Scientist: This site on a Micromonospora serine protease mixes aromatic side chains, exposed backbone and an acidic loop. A binder has to cover the greasy parts while compensating the polar groups it strips of water.

The target is: MSRQRWAVVALAALALGTAAPPAGPATAAPSRDRVATTSADNRVPVTDTTTYPASATVLLTFPGGRCTGFMISARTVATAGHCVHSGGSSGTWRTNLVAYPGYTGTTAPFGACAATQLFAPQGWTGSANAPGGGDPTQNYGAVRLNCGVGTTTGWYNPGYTTRPVTGSCTTTHGYPADRPGQWTSNAVIRAETAGLLYAPHAFSSGQDGSPVFYTPDPDDWCPTPPQLVIPCPCPPPPFTAHTALGILVSGPGGTGPGLTNSVATRFTAQSVTNLMQWR

The starting 93-residue minibinder is: DEVVSGSNDESHQFNERVSELQKINSNSEGSPERRKRRLKRVKDFLKDLKIDNMDPDDRDGLFPRLRPAIEKLAKNFPDDARELRDLVEEAEK

In silico complex, binder last:
């Protein structure tokens, strides 16, 4: 029970009762998630957000913006670190976070739940970085809800591996602020470090916090031909379906592989341990 | 050769199998062959399910999703729903 690795917990006061249904995508994007022009936009709309895993994909709103998160238990949403804390030792926790699992773009089929606790690793909240927050390999966090909505929505399982994952077929689900509703994309991981993943998932502000997970059904991802050694181009992972490997945190335009790929915080033994404690 | 915390536990596997039944029920699957493979995975999981290995809170959240999914399946696939119901009953012993 070492608190040295623990996130600082903030209790947001819940604004009473008159919270409007989410307006459409009028919310300003966080400054860190600049819209970058990339190759073809590979996102498609999710037409039924009441079915898992879309039901477990969460719109997170707060004053001044939105993010995406995903259920990891009955009560806890995983998201990007910058979606809960601005990063660094002079950073601040967000306030008044509200979660809308499976939000359609106009309705909240699973209702709304308020955040009661926020979590982030000390590597995010204690780092000293230039504008844009803390250590990018620590850019993950979680939100505890005042409800047990995960019993209805289902949840993703966070996982990690020390094996190479470049070449894996991954899926995201998220809430881009520049269009209504939930959107999904499929992309192959193009590059990796110990703490980051790079894949050409198209990205807009608001998708920060989206799960990057193994495509959930081998039959849905792997086209039939050609197969000489393996029936599809994406080998089956060592995980089950809907194992999240990381969290989408920025679009293309950075450095190295991040110039042309979106970037995700890659889960590690440390981050999965923390997420399991916050579940 | 890696540790994957939580991804292979009984609770996660259960959540995935319920989700597969829900996919069949939503008519989002593409073919009878895909439905058959999904049903086989669900049946195989239930045959080996050890509910005592599950966190009670996760168990209490998952069974209320499972039973309605089986009942909805019975509308179009009554033999499969009967087999699944029997497997659930056996797992609960």
């Amino acid at each position: 029970m070492s608190r040295q690795r623990w996130a600082v917990v903030a209790l947001a006061a819940l604004a009473l009762g008159t919270a409007a249904p989410p307006a459409g995508p009028a919310t300003a994007a966080p400054s860190r998630d600049r819209v970058a022009t990339t190759s073809a936009d590979n996102r498609v709309p999710v037409t039924d957000t009441t079915t898992y895993p879309a039901s477990a994909t969460v719109l997170l709103t707060f004053p001044g913006g939105r993010c995406t998160g995903f259920m990891i238990s009955a009560r806890t949403v995983a998201t990007a670190g910058h979606c809960v804390h601005s990063g660094g030792s002079s950073g601040t926790w967000r306030t008044n976070l509200v979660a809308y699992p499976g939000y359609t773009g106009t309705t909240a089929p699973f209702g709304a739940c308020a955040a009661t606790q926020l979590f982030a690793p000390q590597g995010w909240t204690g780092s000293a970085n230039a504008p844009g927050g803390g250590d990018p390999t620590q850019n993950y966090g979680a939100v505890r809800l005042n409800c047990g909505v995960g019993t209805t929505t289902g949840w993703y399982n966070p996982g990690y591996t020390t094996r190479p994952v470049t070449g894996s077929c991954t899926t995201t689900h998220g809430y881009p602020a520049d269009r209504p509703g939930q959107w999904t994309s499929n992309a192959v991981i193009r590059a990796e470090t110990a703490g980051l993943l790079y894949a050409p998932h198209a990205f807009s502000s608001g998708q920060d916090g989206s799960p990057v997970f193994y495509t959930p059904d081998p039959d849905d991802w792997c086209p039939t031909p050609p197969q000489l050694v393996i029936p599809c181009p994406c080998p089956p992972p060592p995980f089950t379906a809907h194992t999240a490997l990381g969290i989408l945190v920025s679009g293309p335009g950075g450095t190295g592989p991040g110039l042309t790929n979106s970037v995700a915080t890659r889960f590690t033994a440390q981050s999965v341990t923390n997420l399991m404690q916050w579940r | 050769d890696e540790v994957v915390s939580g991804s292979n536990d009984e609770s996660h596997q259960f959540n995935e199998r319920v989700s597969e039944l829900q996919k069949i029920n939503s008519n989002s699957e593409g073919s009878p062959e895909r439905r058959k493979r999904r049903l086989k995975r669900v049946k195989d999981f239930l045959k080996d399910l050890k509910i005592d290995n599950m966190d009670p809170d996760d168990r209490d959240g998952l069974f209320p999703r499972l039973r309605p999914a089986i009942e909805k399946l019975a509308k179009n696939f009554p033999d499969d729903a009967r087999e699944l119901r029997d497997l659930v009953e056996e797992a609960e012993k």

Colleague: All the structures and binding effects here are computed, not measured. Substitutions are always in the binder, and the contact partners we name belong to the target.

Scientist: In helix 1, E16 hydrogen-bonds to target Y52 and H242, and S19 rests against Y52. Do E16->N and S19->G undermine what the starting design does well?

Colleague: No, they are predicted to build on it, and both carry forward. N16 keeps the H242 bond and adds one to the A241 backbone, while G19 only grazes Y52. The shorter, neutral amide may fit better, though either substitution could be responsible.

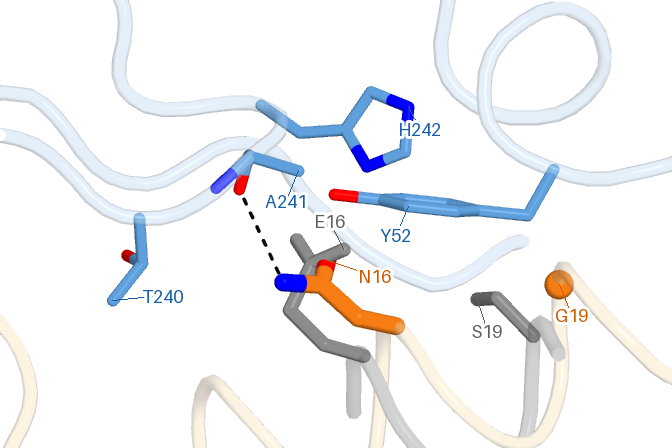
E16->N and S19->G near target Y52, A241 and H242, with old side chains gray, new ones orange and target residues blue. Each close-up shows one of several predicted models, with close polar atoms joined by dashes; the description keeps to bonds found in a majority of the models.

Scientist: S5, in the N-terminal loop, bonds to N157, and H12, in helix 1, to T240 and the A241 backbone. I wonder whether S5->L with H12->Q makes a weaker binder.

Colleague: Not weaker, just about equivalent in the predictions, so neither is kept. L5 lies against F239, and Q12 bonds to target Y52 and the N157 and A241 backbones, perhaps an even trade.

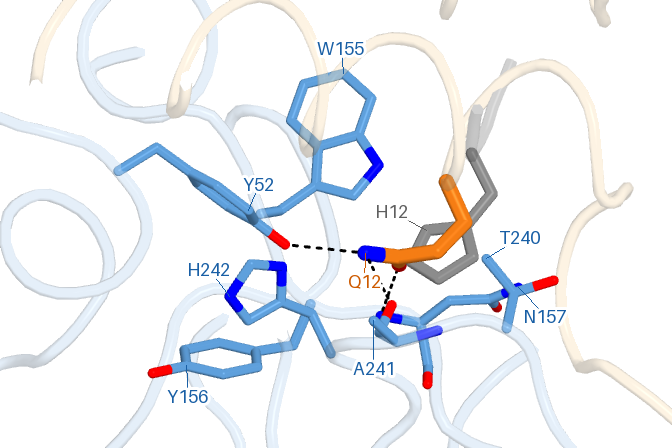
H12->Q among target Y52, N157, T240 and A241.

Scientist: The G6 backbone bonds to N157 and P158, and R38 in helix 2 pairs with D220. Is the G6->N, R38->K mutant stronger or weaker than the best design so far?

Colleague: Weaker, as modelled. N6 touches M276 but gives up those backbone bonds, and K38 switches to D217. Loosening the loop may be the cost.

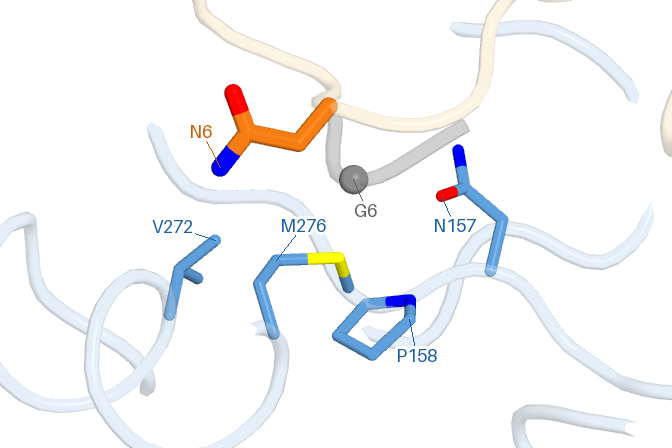
G6->N beside target N157, P158 and M276.

Scientist: N15 in helix 1 bonds to target Y52 and the W155 backbone, and R34 in helix 2 pairs with D219. With N15->D and R34->Q, would binding suffer?

Colleague: Yes, predicted binding suffers greatly. The binder cannot be placed reliably, so there are no contacts to interpret. Making it more negative near an acidic loop may contribute.

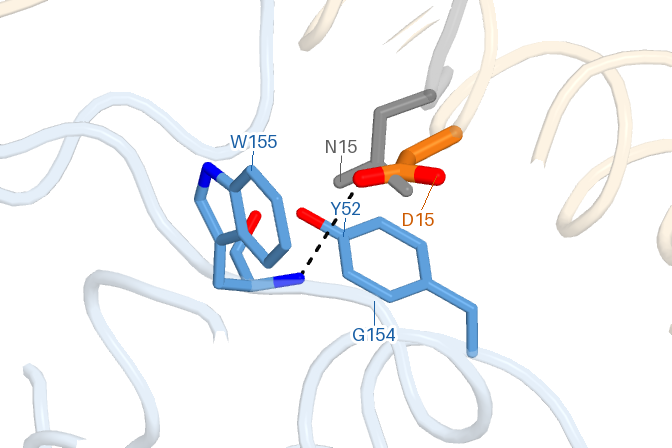
N15->D beside target Y52, G154 and W155.

Scientist: D9 in helix 1 only brushes T240, and P64 in helix 3 has no lasting contact. Do D9->R and P64->Y undermine the best design so far?

Colleague: No, they improve predicted binding greatly, and both stay. Yet R9 still just brushes T240, and Y64 hardly reaches T152. Despite small shifts elsewhere, the contacts don't explain this gain.

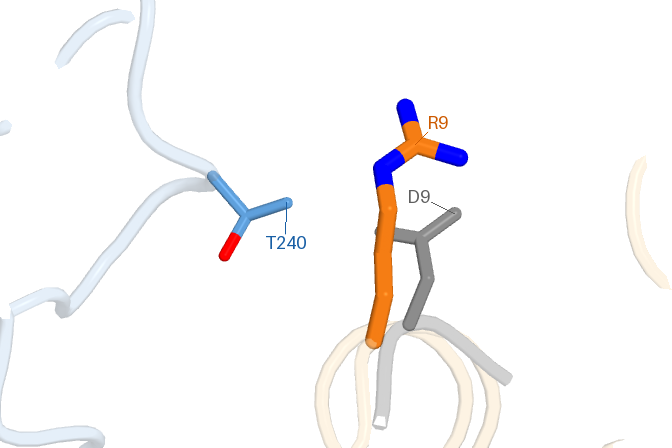
D9->R near target T240.

Scientist: N15 bonds to target Y52 and W155, and N16 to A241 and H242. Can you tell me whether N15->Q with N16->E weakens the binder?

Colleague: Yes, it is predicted to be weaker. Q15 keeps the W155 bond but loses the one to Y52, and E16 touches both its partners without bonding. The longer side chains probably misplace their polar ends.

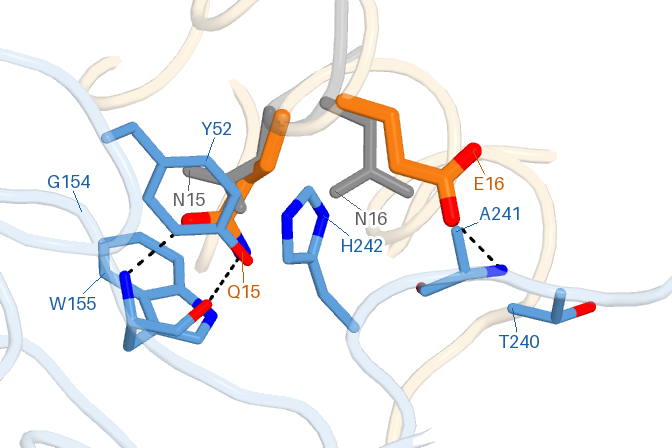
N15->Q and N16->E near target Y52, W155, A241 and H242.

Scientist: Back in the loop, S5 bonds to N157, and G6 holds N157 and P158 through its backbone. Is the S5->Y, G6->T mutant stronger or weaker?

Colleague: Stronger by prediction, and it becomes the best design so far. Y5 lies against N157 and T243 and bonds to the T240 backbone. T6 keeps the backbone bonds, bonds further to N157 and P158, and nestles against V272 and M276. Together they seem to add packing without disturbing the backbone pairing.

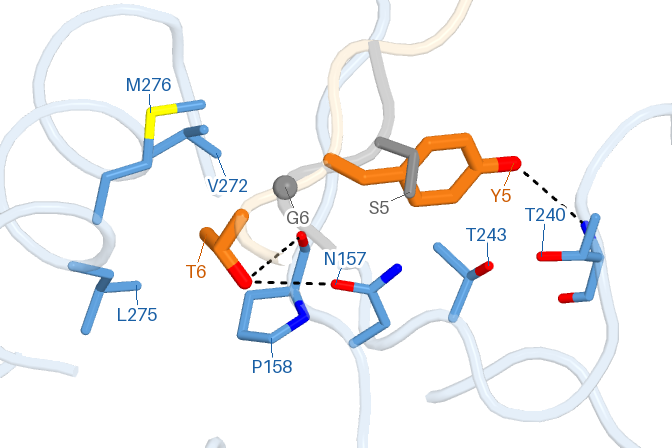
S5->Y and G6->T among target N157, P158, T240, T243, V272 and M276.

Scientist: Loop residue V4 lies on Y160, pairing backbones with it, and D58 in helix 3 touches W155. Would binding suffer with V4->A and D58->N?

Colleague: Yes, computed binding suffers. Both new residues keep those contacts, but binder Y5 and T6 each lose a bond to target backbone. Alanine may brace the loop less well, though the lost charge could also matter.

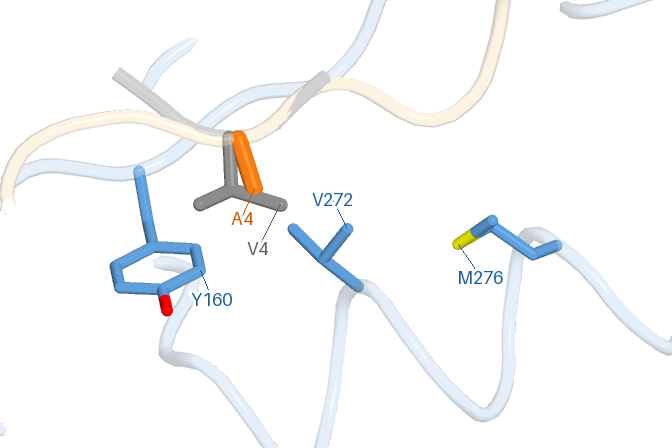
V4->A near target Y160, V272 and M276.

Scientist: Y5 bonds to the T240 backbone, and T6 reaches V272 and M276. Do Y5->F and T6->G undermine that arrangement?

Colleague: Yes, predicted binding falls. F5 touches F239 and T243 but has no hydroxyl to offer T240, and G6 retains only its backbone bonds. Either loss could account for it.

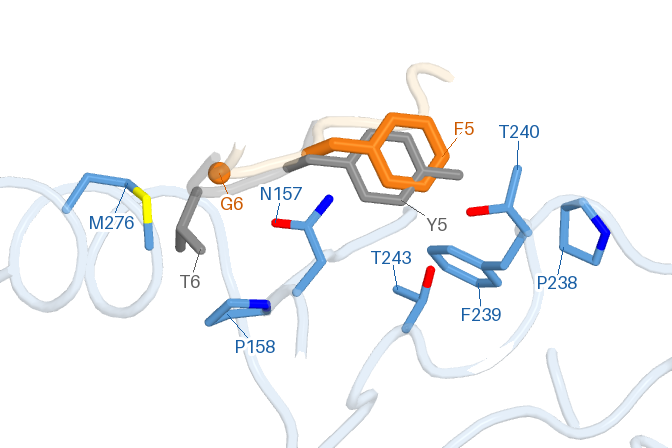
Y5->F and T6->G among target N157, P158, F239, T240 and T243.

Scientist: E2 in the loop skims Y160 and T161, while Y5 contacts N157, T240 and T243. I wonder whether E2->R with Y5->W weakens binding.

Colleague: It is predicted to be roughly equivalent, so E2 and Y5 stay. R2 remains peripheral, and W5 spreads over N157, F239, T240 and T243, bonding to T243. Another aromatic ring with a hydrogen-bond donor apparently serves.

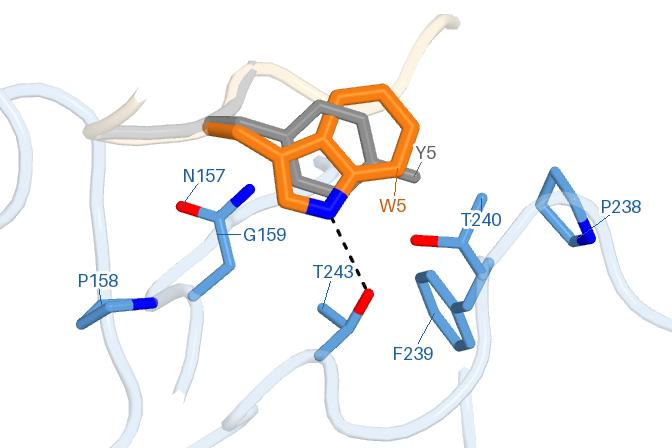
Y5->W beside target N157, F239, T240 and T243.

Scientist: H12 now sits against W155, Y156, N157 and H242, and both it and N15 bond to target Y52 and W155. Is the H12->Q, N15->F mutant stronger or weaker?

Colleague: Far weaker, the predictions say. Q12 keeps the hydrogen bonds but loses most of the packing, while F15 touches Y52, G154 and W155 without bonding. Q12 is tolerated in the earlier mutant, so suspicion falls on F15, although the surrounding sequence differs.

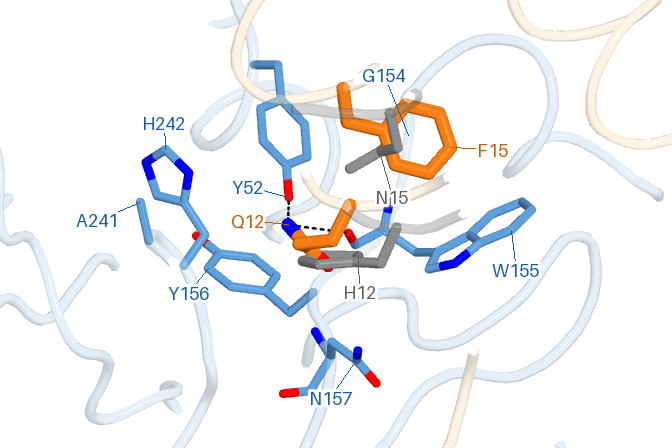
H12->Q and N15->F among target Y52, G154, W155 and N157.

Scientist: N16 bonds to A241 and H242, and R37 in helix 2 forms a salt bridge with D219. If N16->S and R37->Y were made, would binding suffer?

Colleague: Yes, severely, as modelled. S16 scarcely reaches its partners, and Y37 moves to T224, giving up the salt bridge. Serine is probably too short, and tyrosine lacks the charge that suits this acidic loop.

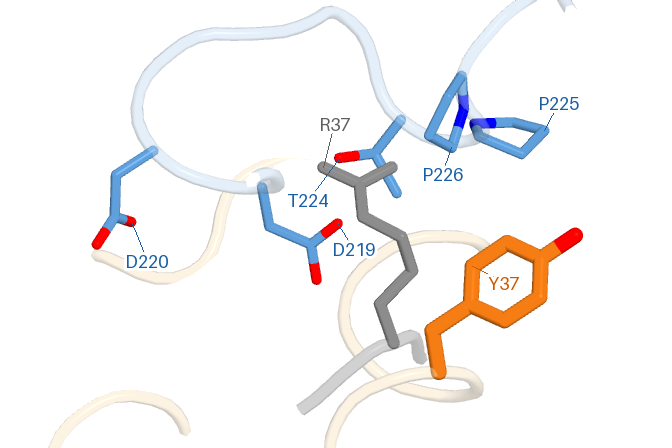
R37->Y near target D219, D220 and T224.

Scientist: S7 in the loop bonds to W155 and N157, and D58 also touches W155. Do S7->E and D58->E undermine the best design so far?

Colleague: Yes, the predicted loss is large, even though E7 gains a salt bridge with R279 and E58 still touches W155. Binder H12 and N15 both lose their packing against W155, so the longer acids may disturb helix 1's seating.

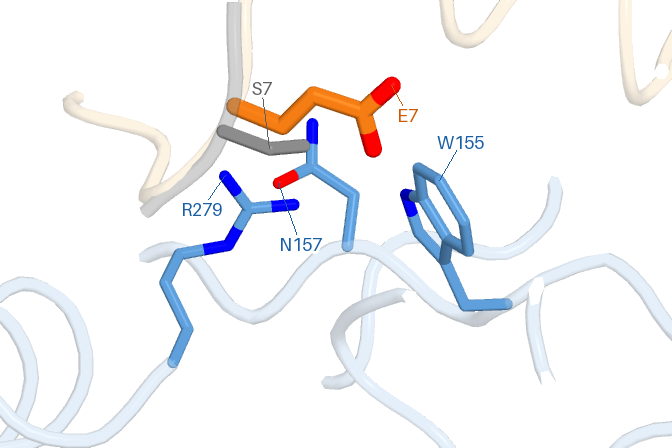
S7->E beside target W155, N157 and R279.

Scientist: T6 contacts N157, P158, V272 and M276, while E20 in helix 1 sits near the similarly charged D217. Might T6->S with E20->S make a weaker binder?

Colleague: Yes, far weaker by prediction. S20 removes that repulsion and just grazes D219. S6 still bonds to N157 and P158 but loses V272 and M276, suggesting that threonine's methyl group matters, though this pair doesn't isolate it.

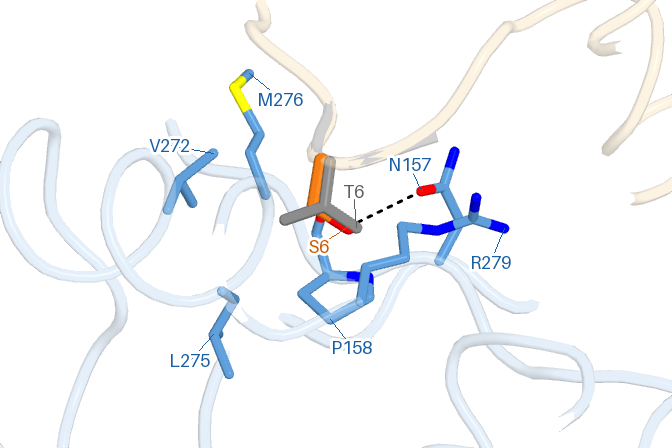
T6->S among target N157, P158, V272 and M276.

Scientist: The S7 side chain bonds to W155 and N157, and N15 to target Y52 and W155. Is the S7->V, N15->Q mutant stronger or weaker?

Colleague: Much weaker, as computed. V7 touches N157 but can bond only through its backbone, Q15 again lacks the Y52 bond, and binder H12 loses its hold on W155 and Y156. The polar network appears to loosen.

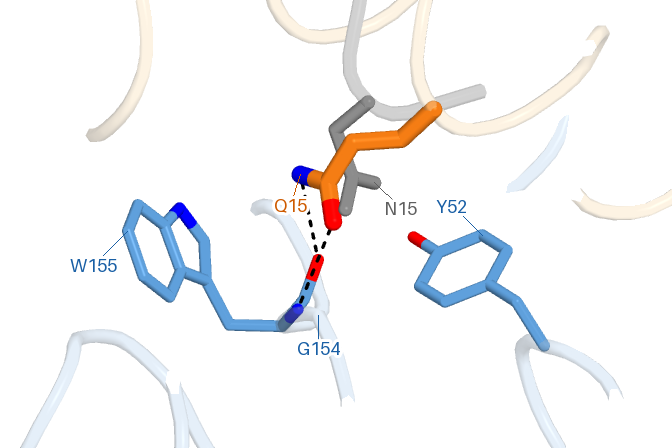
N15->Q beside target Y52, G154 and W155.

Scientist: With S7 bonded to W155 and N157, and R37 paired with D219, would binding suffer from S7->H and R37->D?

Colleague: Yes, it is expected to suffer. H7 bonds to target R279 and the backbone of target I72, but D37 has no stable partner, and binder H12 loses its bonds to Y52 and W155. Charge reversal and crowding at position 7 are both plausible causes.

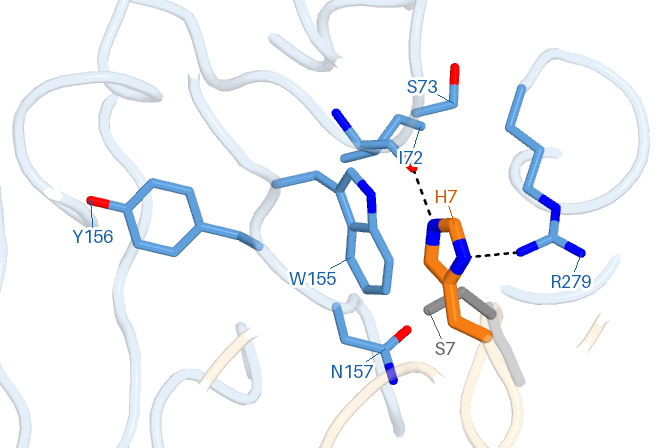
S7->H among target I72, W155, N157 and R279.

Scientist: Which design comes out best overall?

Colleague: The one carrying S5->Y, G6->T, D9->R, E16->N, S19->G and P64->Y. It is predicted to bind far better than the starting design, with a confidently modelled interface.

Its sequence is: DEVVYTSNRESHQFNNRVGELQKINSNSEGSPERRKRRLKRVKDFLKDLKIDNMDPDDRDGLFYRLRPAIEKLAKNFPDDARELRDLVEEAEK

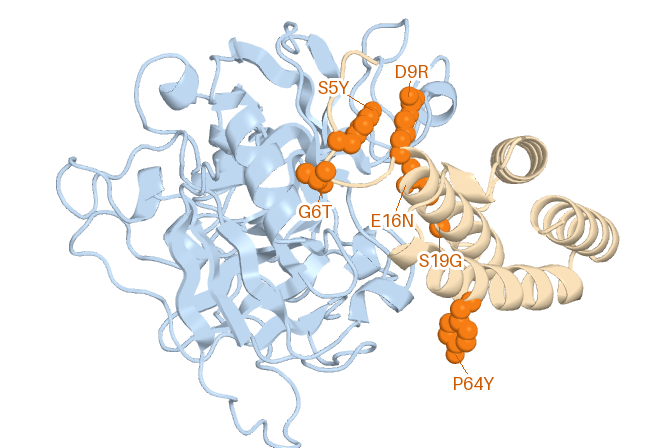
The final complex, with the target pale blue, the binder pale orange and side chains that differ from the start as orange spheres.

Scientist: So what does this target want from a binder?

Colleague: The predictions favor a loop whose backbone pairs with target P158 and Y160, with valine at binder position 4, tyrosine or tryptophan at 5, a threonine at 6 that both bonds and packs, and a small, polar serine at 7. In helix 1, they favor H12 and N15 against target Y52 and W155, and N16's short amide against A241 and H242. In helix 2, arginines at 34, 37 and 41 meet target D217, D219 and D220, while helix 3 rests on W155, T151 and T152. Binder R9 and Y64 are favored together, for reasons the contacts leave open.

Because the substitutions come in pairs, these individual preferences are inferences. The predictions argue against replacing the asparagines at 15 and 16, trimming positions 4 or 6, enlarging 7, or removing positive charge opposite the acidic loop.